# Reading a nanobody interface on YbeY

A methionine, flanked by alanine and proline, sits in a loop of the target, the endoribonuclease YbeY from Gammaproteobacteria. That loop and nearby helices and strands form the site for a nanobody binder. All structures and binding outcomes here are computed, not measured.

Target sequence: MSIELDIQQAELLSDWSLTNVVQQMLDDLLQQLQAEQTYVCAVCLVDEATSAEMNNQYRHKQGATNILSFPYEAMPGVETNLLGDLIICAEVVLAEASAQNKTLEQHMSHLLVHGVLHLLGYDHVTDEQAEIMEQLEIATLAKAGFPNPYLQIDH

Starting nanobody: QVQLQQSGGGLVQAGGSLRLSCAASGRFFFLYIMGWFRQAPGKEREFVGGISRLGVQTTYADSVRGRFTISRDDAKATVYLQMNSLKPEDTAVYYCATVDPSMRKAKRQSDLIWGQGTQVTVSS

Folding the sequences together gives this model.
Amino acid sequence: MSIELDIQQAELLSDWSLTNVVQQMLDDLLQQLQAEQTYVCAVCLVDEATSAEMNNQYRHKQGATNILSFPYEAMPGVETNLLGDLIICAEVVLAEASAQNKTLEQHMSHLLVHGVLHLLGYDHVTDEQAEIMEQLEIATLAKAGFPNPYLQIDH
Amino acid sequence: QVQLQQSGGGLVQAGGSLRLSCAASGRFFFLYIMGWFRQAPGKEREFVGGISRLGVQTTYADSVRGRFTISRDDAKATVYLQMNSLKPEDTAVYYCATVDPSMRKAKRQSDLIWGQGTQVTVSS
């Protein structure tokens, strides 16, 4: 009941690496959600141009985005432990962390939880769906010692 | 829609080797799950092996495990099937296949995008 991350193109975000704390956080999430096996998930760092093209082609939105998730849909008759792929735009993540006064580890950890929940079939299309997903993210991050990523800062 | 163009194949003696190629058109080939299927005369098309997005994992049918190897070259947008220790029962038309990355689930062979097929004949 764990998740193995295959980090690709890590040099695009050289100030970040997967820590044991974050690895344990993701394993605990899978255990809480009653995952029955060890999963594998690819995490591929990309530049803005690639993110923008993918966001346009597969989500019909303009511009780069922080994360895209692609659930694994096996060929008919194939069994696998692949959960899917997370495509993370390094430049967007860095800009967001800076703009939100978050450390890179805080922001990446939230995006990884968010992405894994999407690969497990969670969504935030409705307000109710968003509330459920956000509460799971908050609780998961809090157990690992990360602050609530959704706190608003009043001025 | 992505298009798949196959090459390779032919006649080989039992115990021999062949490599099949499948070149894809389109962007972001690294996001395509690629599979190989085969169809012997009078039989249903059967799964041979597959390779995940980004090449993280390969999967093989029991009948070919240890003899066939799938690899991908994302820069050339090409997937390969290396077939070693070929047997007469490996004689079939071989097809590469993929799934559009935007499709949430491919439940049936009719949901796949297919190459044109390549004949492999293994003589005893």
């Amino acid at each position: 009941m764990s998740i193995e991350l295959d980090i690709q193109q890590a040099e695009l975000l050289s100030d970040w690496s997967l820590t044991n704390v974050v690895q344990q956080m993701l394993d605990d999430l899978l255990q809480q959600l009653q995952a029955e096996q060890t999963y594998v998930c690819a995490v591929c760092l990309v530049d803005e141009a690639t993110s923008a093209e993918m966001n346009n082609q597969y989500r019909h939105k303009q511009g780069a985005t922080n994360i895209l998730s692609f659930p694994y849909e096996a060929m008919p008759g194939v069994e696998t432990n692949l959960l899917g792929d997370l495509i993370i735009c390094a430049e967007v993540v860095l800009a967001e962390a800076s703009a939100q006064n978050k450390t890179l580890e805080q922001h990446m950890s939230h995006l990884l939880v968010h992405g894994v929940l999407h690969l497990l079939g969670y969504d935030h299309v409705t307000d109710e769906q968003a509330e459920i997903m956000e509460q799971l993210e908050i609780a998961t991050l809090a157990k690992a010692g990360f602050p609530n990523p959704y706190l608003q800062i009043d001025h | 829609q992505v298009q798949l163009q196959q090459s390779g194949g032919g006649l080989v003696q039992a115990g021999g080797s062949l490599r099949l190629s499948c070149a894809a058109s389109g962007r972001f080939f690294f996001l395509y799950i690629m599979g190989w299927f085969r169809q012997a005369p009078g039989k249903e098309r059967e799964f041979v092996g597959g390779i995940s997005r980004l090449g993280v994992q390969t999967t093989y049918a029991d009948s070919v495990r240890g003899r066939f190897t799938i690899s991908r070259d994302d820069a050339k947008a090409t997937v390969y099937l290396q077939m070693n220790s070929l047997k007469p029962e490996d004689t079939a038309v071989y097809y590469c296949a993929t799934v559009d990355p935007s499709m949430r689930k491919a439940k049936r062979q009719s949901d796949l995008i297919w190459g044109q097929g390549t004949q492999v004949t293994v003589s005893s």

Numbering is sequential along each chain, not by an antibody scheme. Substitutions are always in the binder, and the parent sequence is the best design so far.

## Candidate 1

Q: True or false: Y32F/V56T is predicted to bind less tightly than the parent sequence.

A: True, far less tightly. Binder Y32 grazes target Y58, and binder V56 lightly meets target D6, Q8, V40, A42 and L82. The substitutions remove one hydroxyl and add another, but no reliable complex emerges to show which matters.

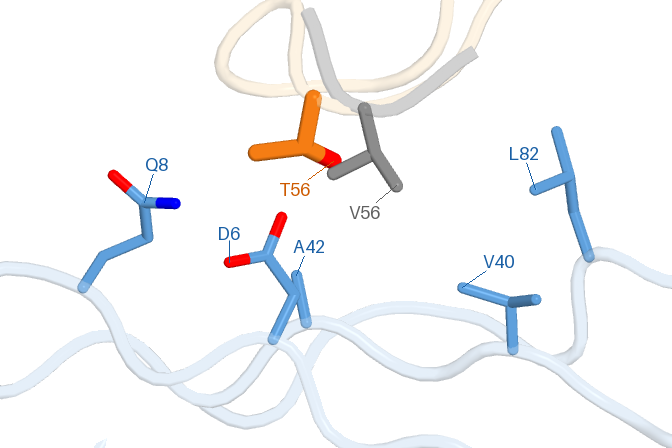
V56T near target D6, Q8, V40, A42 and L82, with the old side chain gray, the new one orange and target residues blue. Dashes in these pictures mark polar contacts in a single prediction; the text counts only contacts that most of the models share.

## Candidate 2

Q: Does F28W/S102L improve predicted binding?

A: No, it is much worse. In CDR1, F28 rests on target helix residues E53, M54 and Q57, while S102 in CDR3 skims target Y58. Both replacements are bulkier, so crowding is possible, though the model finds no dependable pose.

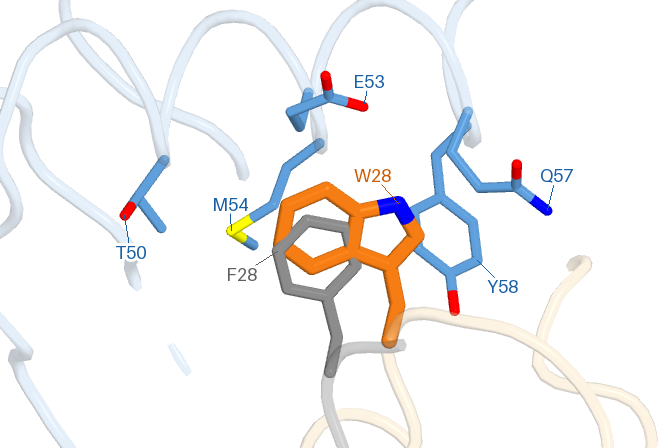
F28W beside target T50, E53, M54, Q57 and Y58.

## Candidate 3

Q: Is F28Y/M34L predicted to bind better, worse or the same?

A: Much worse. Binder Y28 keeps target E53 and Q57 but loses M54, and binder R53 loses its hydrogen bond to the target F70 backbone. Binder position 34 stays marginal to target M75. The added hydroxyl may displace the ring, although M34L could contribute.

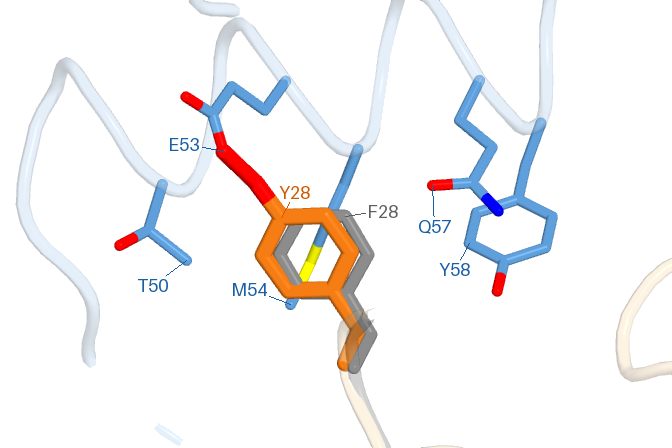
F28Y beside target T50, E53, M54, Q57 and Y58.

## Candidate 4

Q: Would ordering I33L/K105G give a better predicted binder?

A: Yes, and it becomes the parent sequence. Binder L33 keeps target Y72 and M75 and adds A74. Binder G105 trades lysine's contact with target E73 for a backbone hydrogen bond to it. Leucine's shape and glycine's flexibility may both suit this loop.

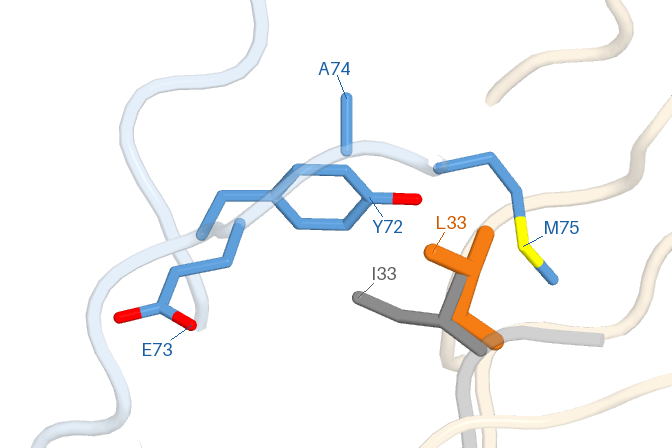
I33L beside target Y72, E73, A74 and M75.

## Candidate 5

Q: Does Q57E/K107L weaken or strengthen the modelled association?

A: Neither, so the parent sequence stays. Binder E57 retains target L82 and a hydrogen bond to T80, but loses the bond to N81. Binder L107 lies against target E73 and P76, where lysine only brushed P76. Gains and losses may cancel.

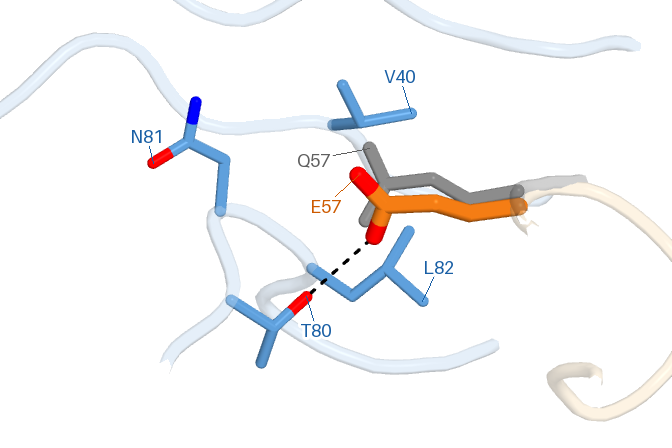
Q57E near target V40, T80, N81 and L82.

## Candidate 6

Q: True or false: A97V/L112E is predicted to bind less tightly than the parent sequence.

A: False; binding is roughly equal, and neither substitution is kept. Binder E112 gives up leucine's grip on target M75 and P76, while V97 gains contact with M75. Binder M103 also reaches target Y58, R59 and L68, perhaps compensating.

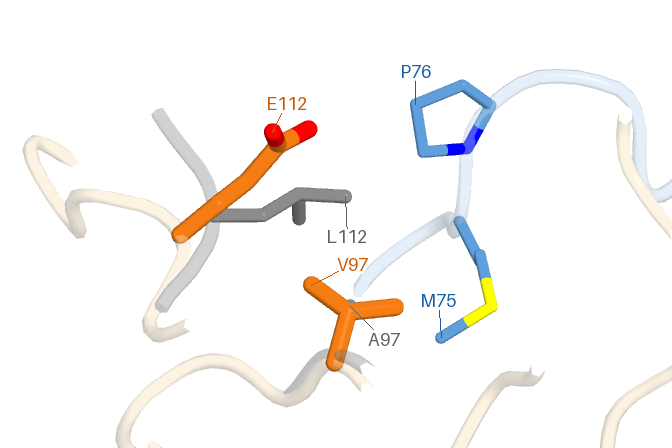
L112E and A97V near target M75 and P76.

## Candidate 7

Q: Does F28H/S52W improve predicted binding?

A: No, it falls sharply. Binder H28 keeps target M54 and hydrogen-bonds to Q57, but loses E53 and Y58. Binder W52 adds target L82 to Y72, yet neighboring R53 and L54 each lose a hydrogen bond. A smaller, polar ring at 28 or crowding in CDR2 could be responsible.

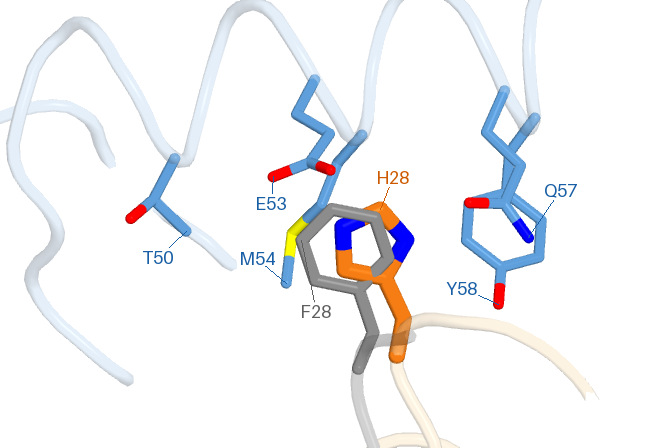
F28H beside target T50, E53, M54, Q57 and Y58.

## Candidate 8

Q: Is L31K/S102T predicted to bind better, worse or the same?

A: Far worse, with no trustworthy pose. Binder L31 nestles among target M54, Y58, F70 and I87, and binder S102 touches target Y58. Burying lysine's charge in that hydrophobic patch is probably costly, though threonine's part is unknown.

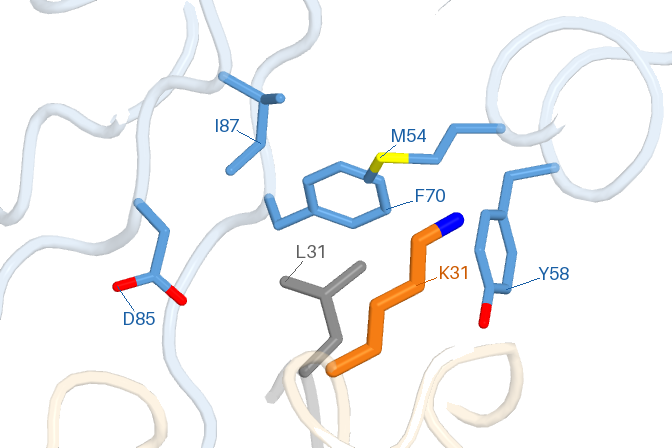
L31K, laid onto the earlier design's pose, near target M54, Y58, F70, D85 and I87.

## Candidate 9

Q: Would ordering T58I/M103L/K107L give a better predicted binder?

A: Yes, and all three carry forward. Binder L107 again meets target E73 and P76, and binder Q109 gains P76. Binder position 58 has no stable contact either way, and 103 still only grazes target E73. K107L brought no net gain alongside Q57E, so contacts do not fully explain this improvement.

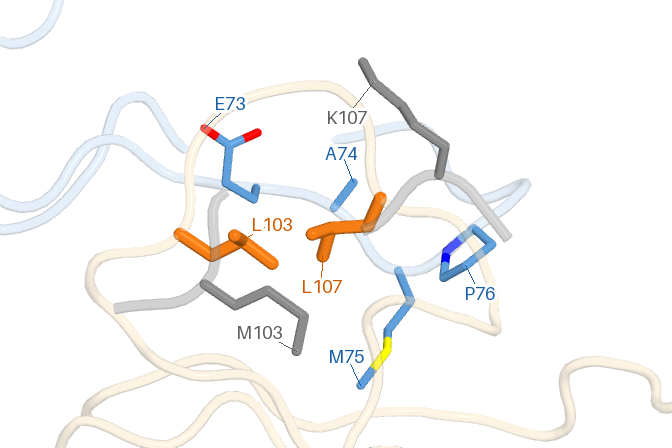
K107L and M103L near target E73, A74, M75 and P76.

## Candidate 10

Q: Does F30S/T59V weaken or strengthen the modelled association?

A: It weakens it greatly. Binder F30 covers target M54, whereas serine makes no lasting contact. Binder position 59 skims target V78 before and after. Uncovering the hydrophobic methionine is the likelier cause.

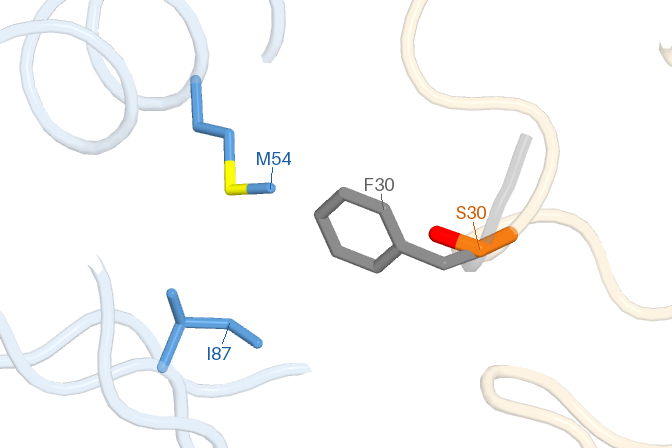
F30S near target M54 and I87.

## Candidate 11

Q: True or false: S52G/L107V is predicted to bind less tightly than the parent sequence.

A: True, by a wide margin. The shorter binder V107 keeps target E73 but misses P76. Binder G52 loses serine's light contact with target Y72 and L82, and binder L54 loses its backbone hydrogen bond to target Q8. Glycine may loosen CDR2.

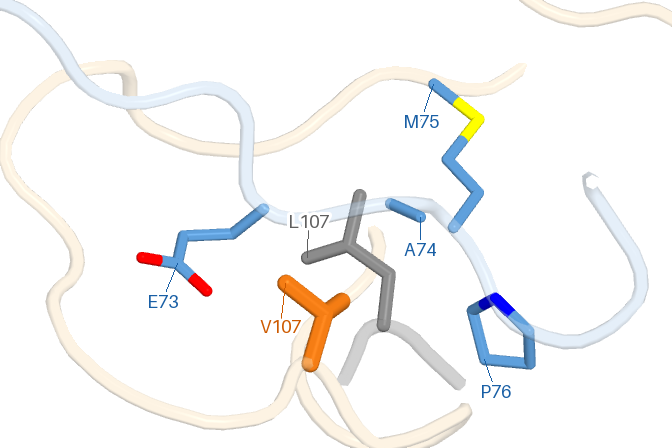
L107V near target E73, A74, M75 and P76.

## Candidate 12

Q: Does F28Y/R53S/G105I improve predicted binding?

A: No, it is worse. Binder R53 forms a salt bridge with target D85 and hydrogen bonds to the F70 and P71 backbone; serine instead hydrogen-bonds to target E73 and D85. Binder Y28 bonds to target E53 but leaves Q57. Binder I105 touches target A74, losing glycine's bond to E73. The new bonds apparently cannot offset the losses.

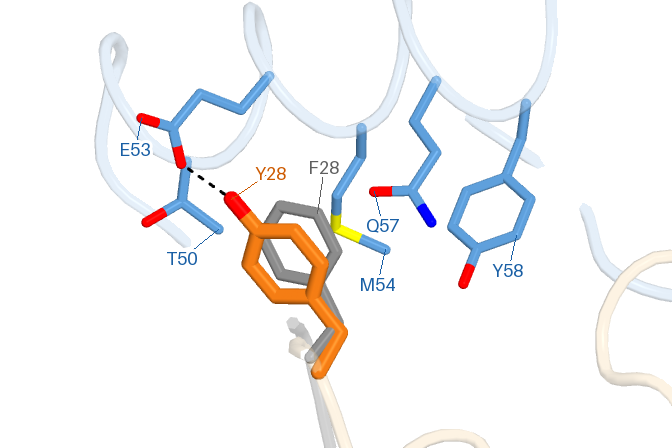
F28Y beside target T50, E53, M54, Q57 and Y58.

## Candidate 13

Q: Is Q57E/V99A predicted to bind better, worse or the same?

A: Better, making this the parent sequence. Binder E57 again keeps target T80 and L82 and loses N81. Binder A99 grazes target E73, where valine had no steady contact, and binder R53 gains a salt bridge to E73. The smaller alanine may let the loop resettle, but neither substitution is tested alone.

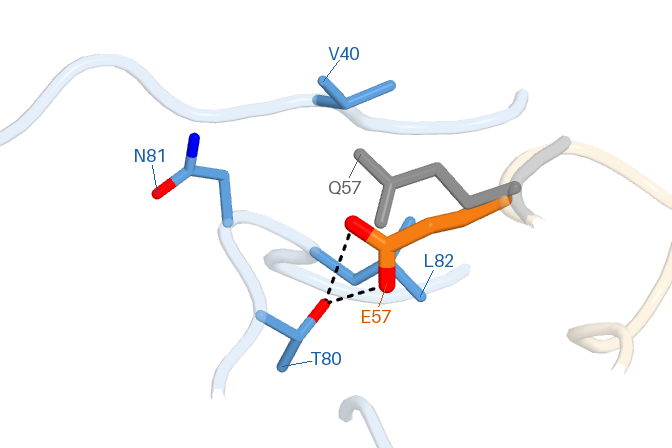
Q57E near target V40, T80, N81 and L82.

## Candidate 14

Q: Would ordering R53N/L103H/R108K give a better predicted binder?

A: No, a much worse one. Binder N53 offers only a hydrogen bond to target D85, surrendering both salt bridges and the bonds to F70 and P71. Binder H103 loses leucine's backbone bond to target E73, while binder position 108 remains peripheral to target P76. As with serine, arginine's length and charge are probably missed.

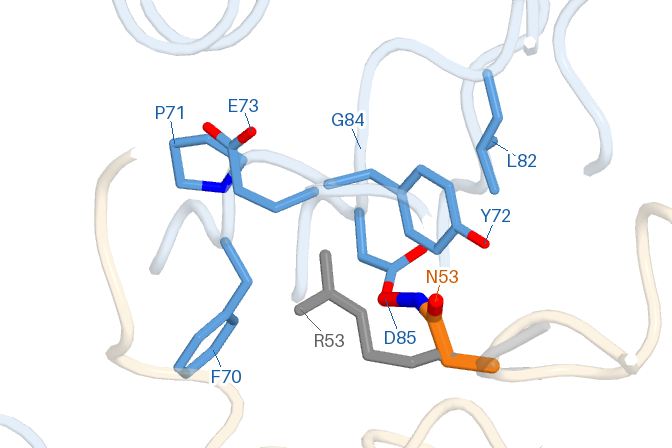
R53N among target F70, P71, Y72, E73, L82, G84 and D85.

## Candidate 15

Q: Does L33A/L103R weaken or strengthen the modelled association?

A: It weakens it severely. Binder L33 spans target E73, A74 and M75, while alanine meets only Y72. Binder R103 loses the backbone bond to target E73, and binder R53 loses its salt bridge there. Alanine may be too small to support the loop, though arginine could also disturb it.

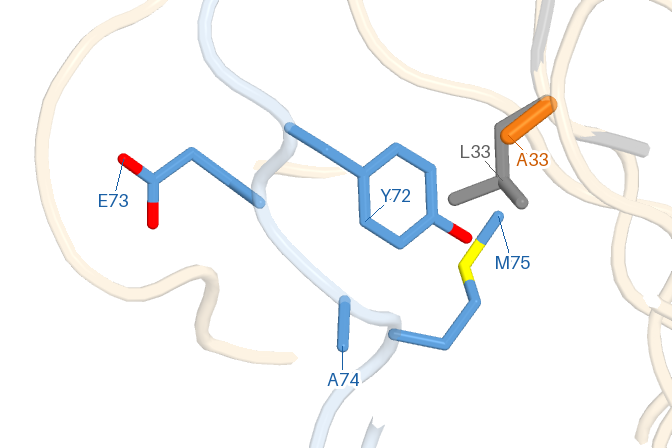
L33A beside target Y72, E73, A74 and M75.

## What YbeY wants from a binder

The best design is candidate 13, carrying I33L/Q57E/T58I/V99A/M103L/K105G/K107L. Its modelled interface is confident, and its predicted binding is far better than the start's.

Final sequence: QVQLQQSGGGLVQAGGSLRLSCAASGRFFFLYLMGWFRQAPGKEREFVGGISRLGVEITYADSVRGRFTISRDDAKATVYLQMNSLKPEDTAVYYCATADPSLRGALRQSDLIWGQGTQVTVSS

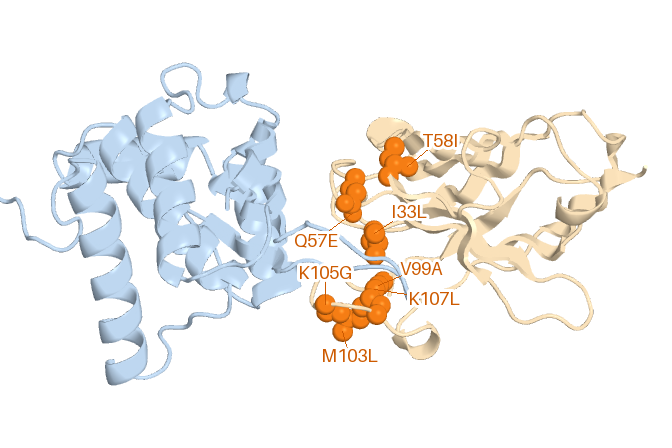
The final complex, with the target pale blue, the binder pale orange and side chains that differ from the start as orange spheres.

Because substitutions come in groups, single-position preferences are inferences. The predictions favor hydrophobic cover for target M54 and its neighbors, supplied by binder F28, F30 and L31. They favor a long, positive side chain at binder 53, where arginine bridges target E73 and D85 and bonds to the F70 and P71 backbone.

Along the target loop from E73 to P76, the favored design has leucines at binder 33 and 107, glycine at 105 and alanine at 99, with CDR3 making backbone hydrogen bonds. Binder L54 and V56 cover the target strands, and E57 bonds to target T80.

The predictions disfavor candidates that replace binder F28 or R53, put polar or charged residues at 30 or 31, shorten the leucines at 33 or 107, or exchange S52 for glycine or tryptophan.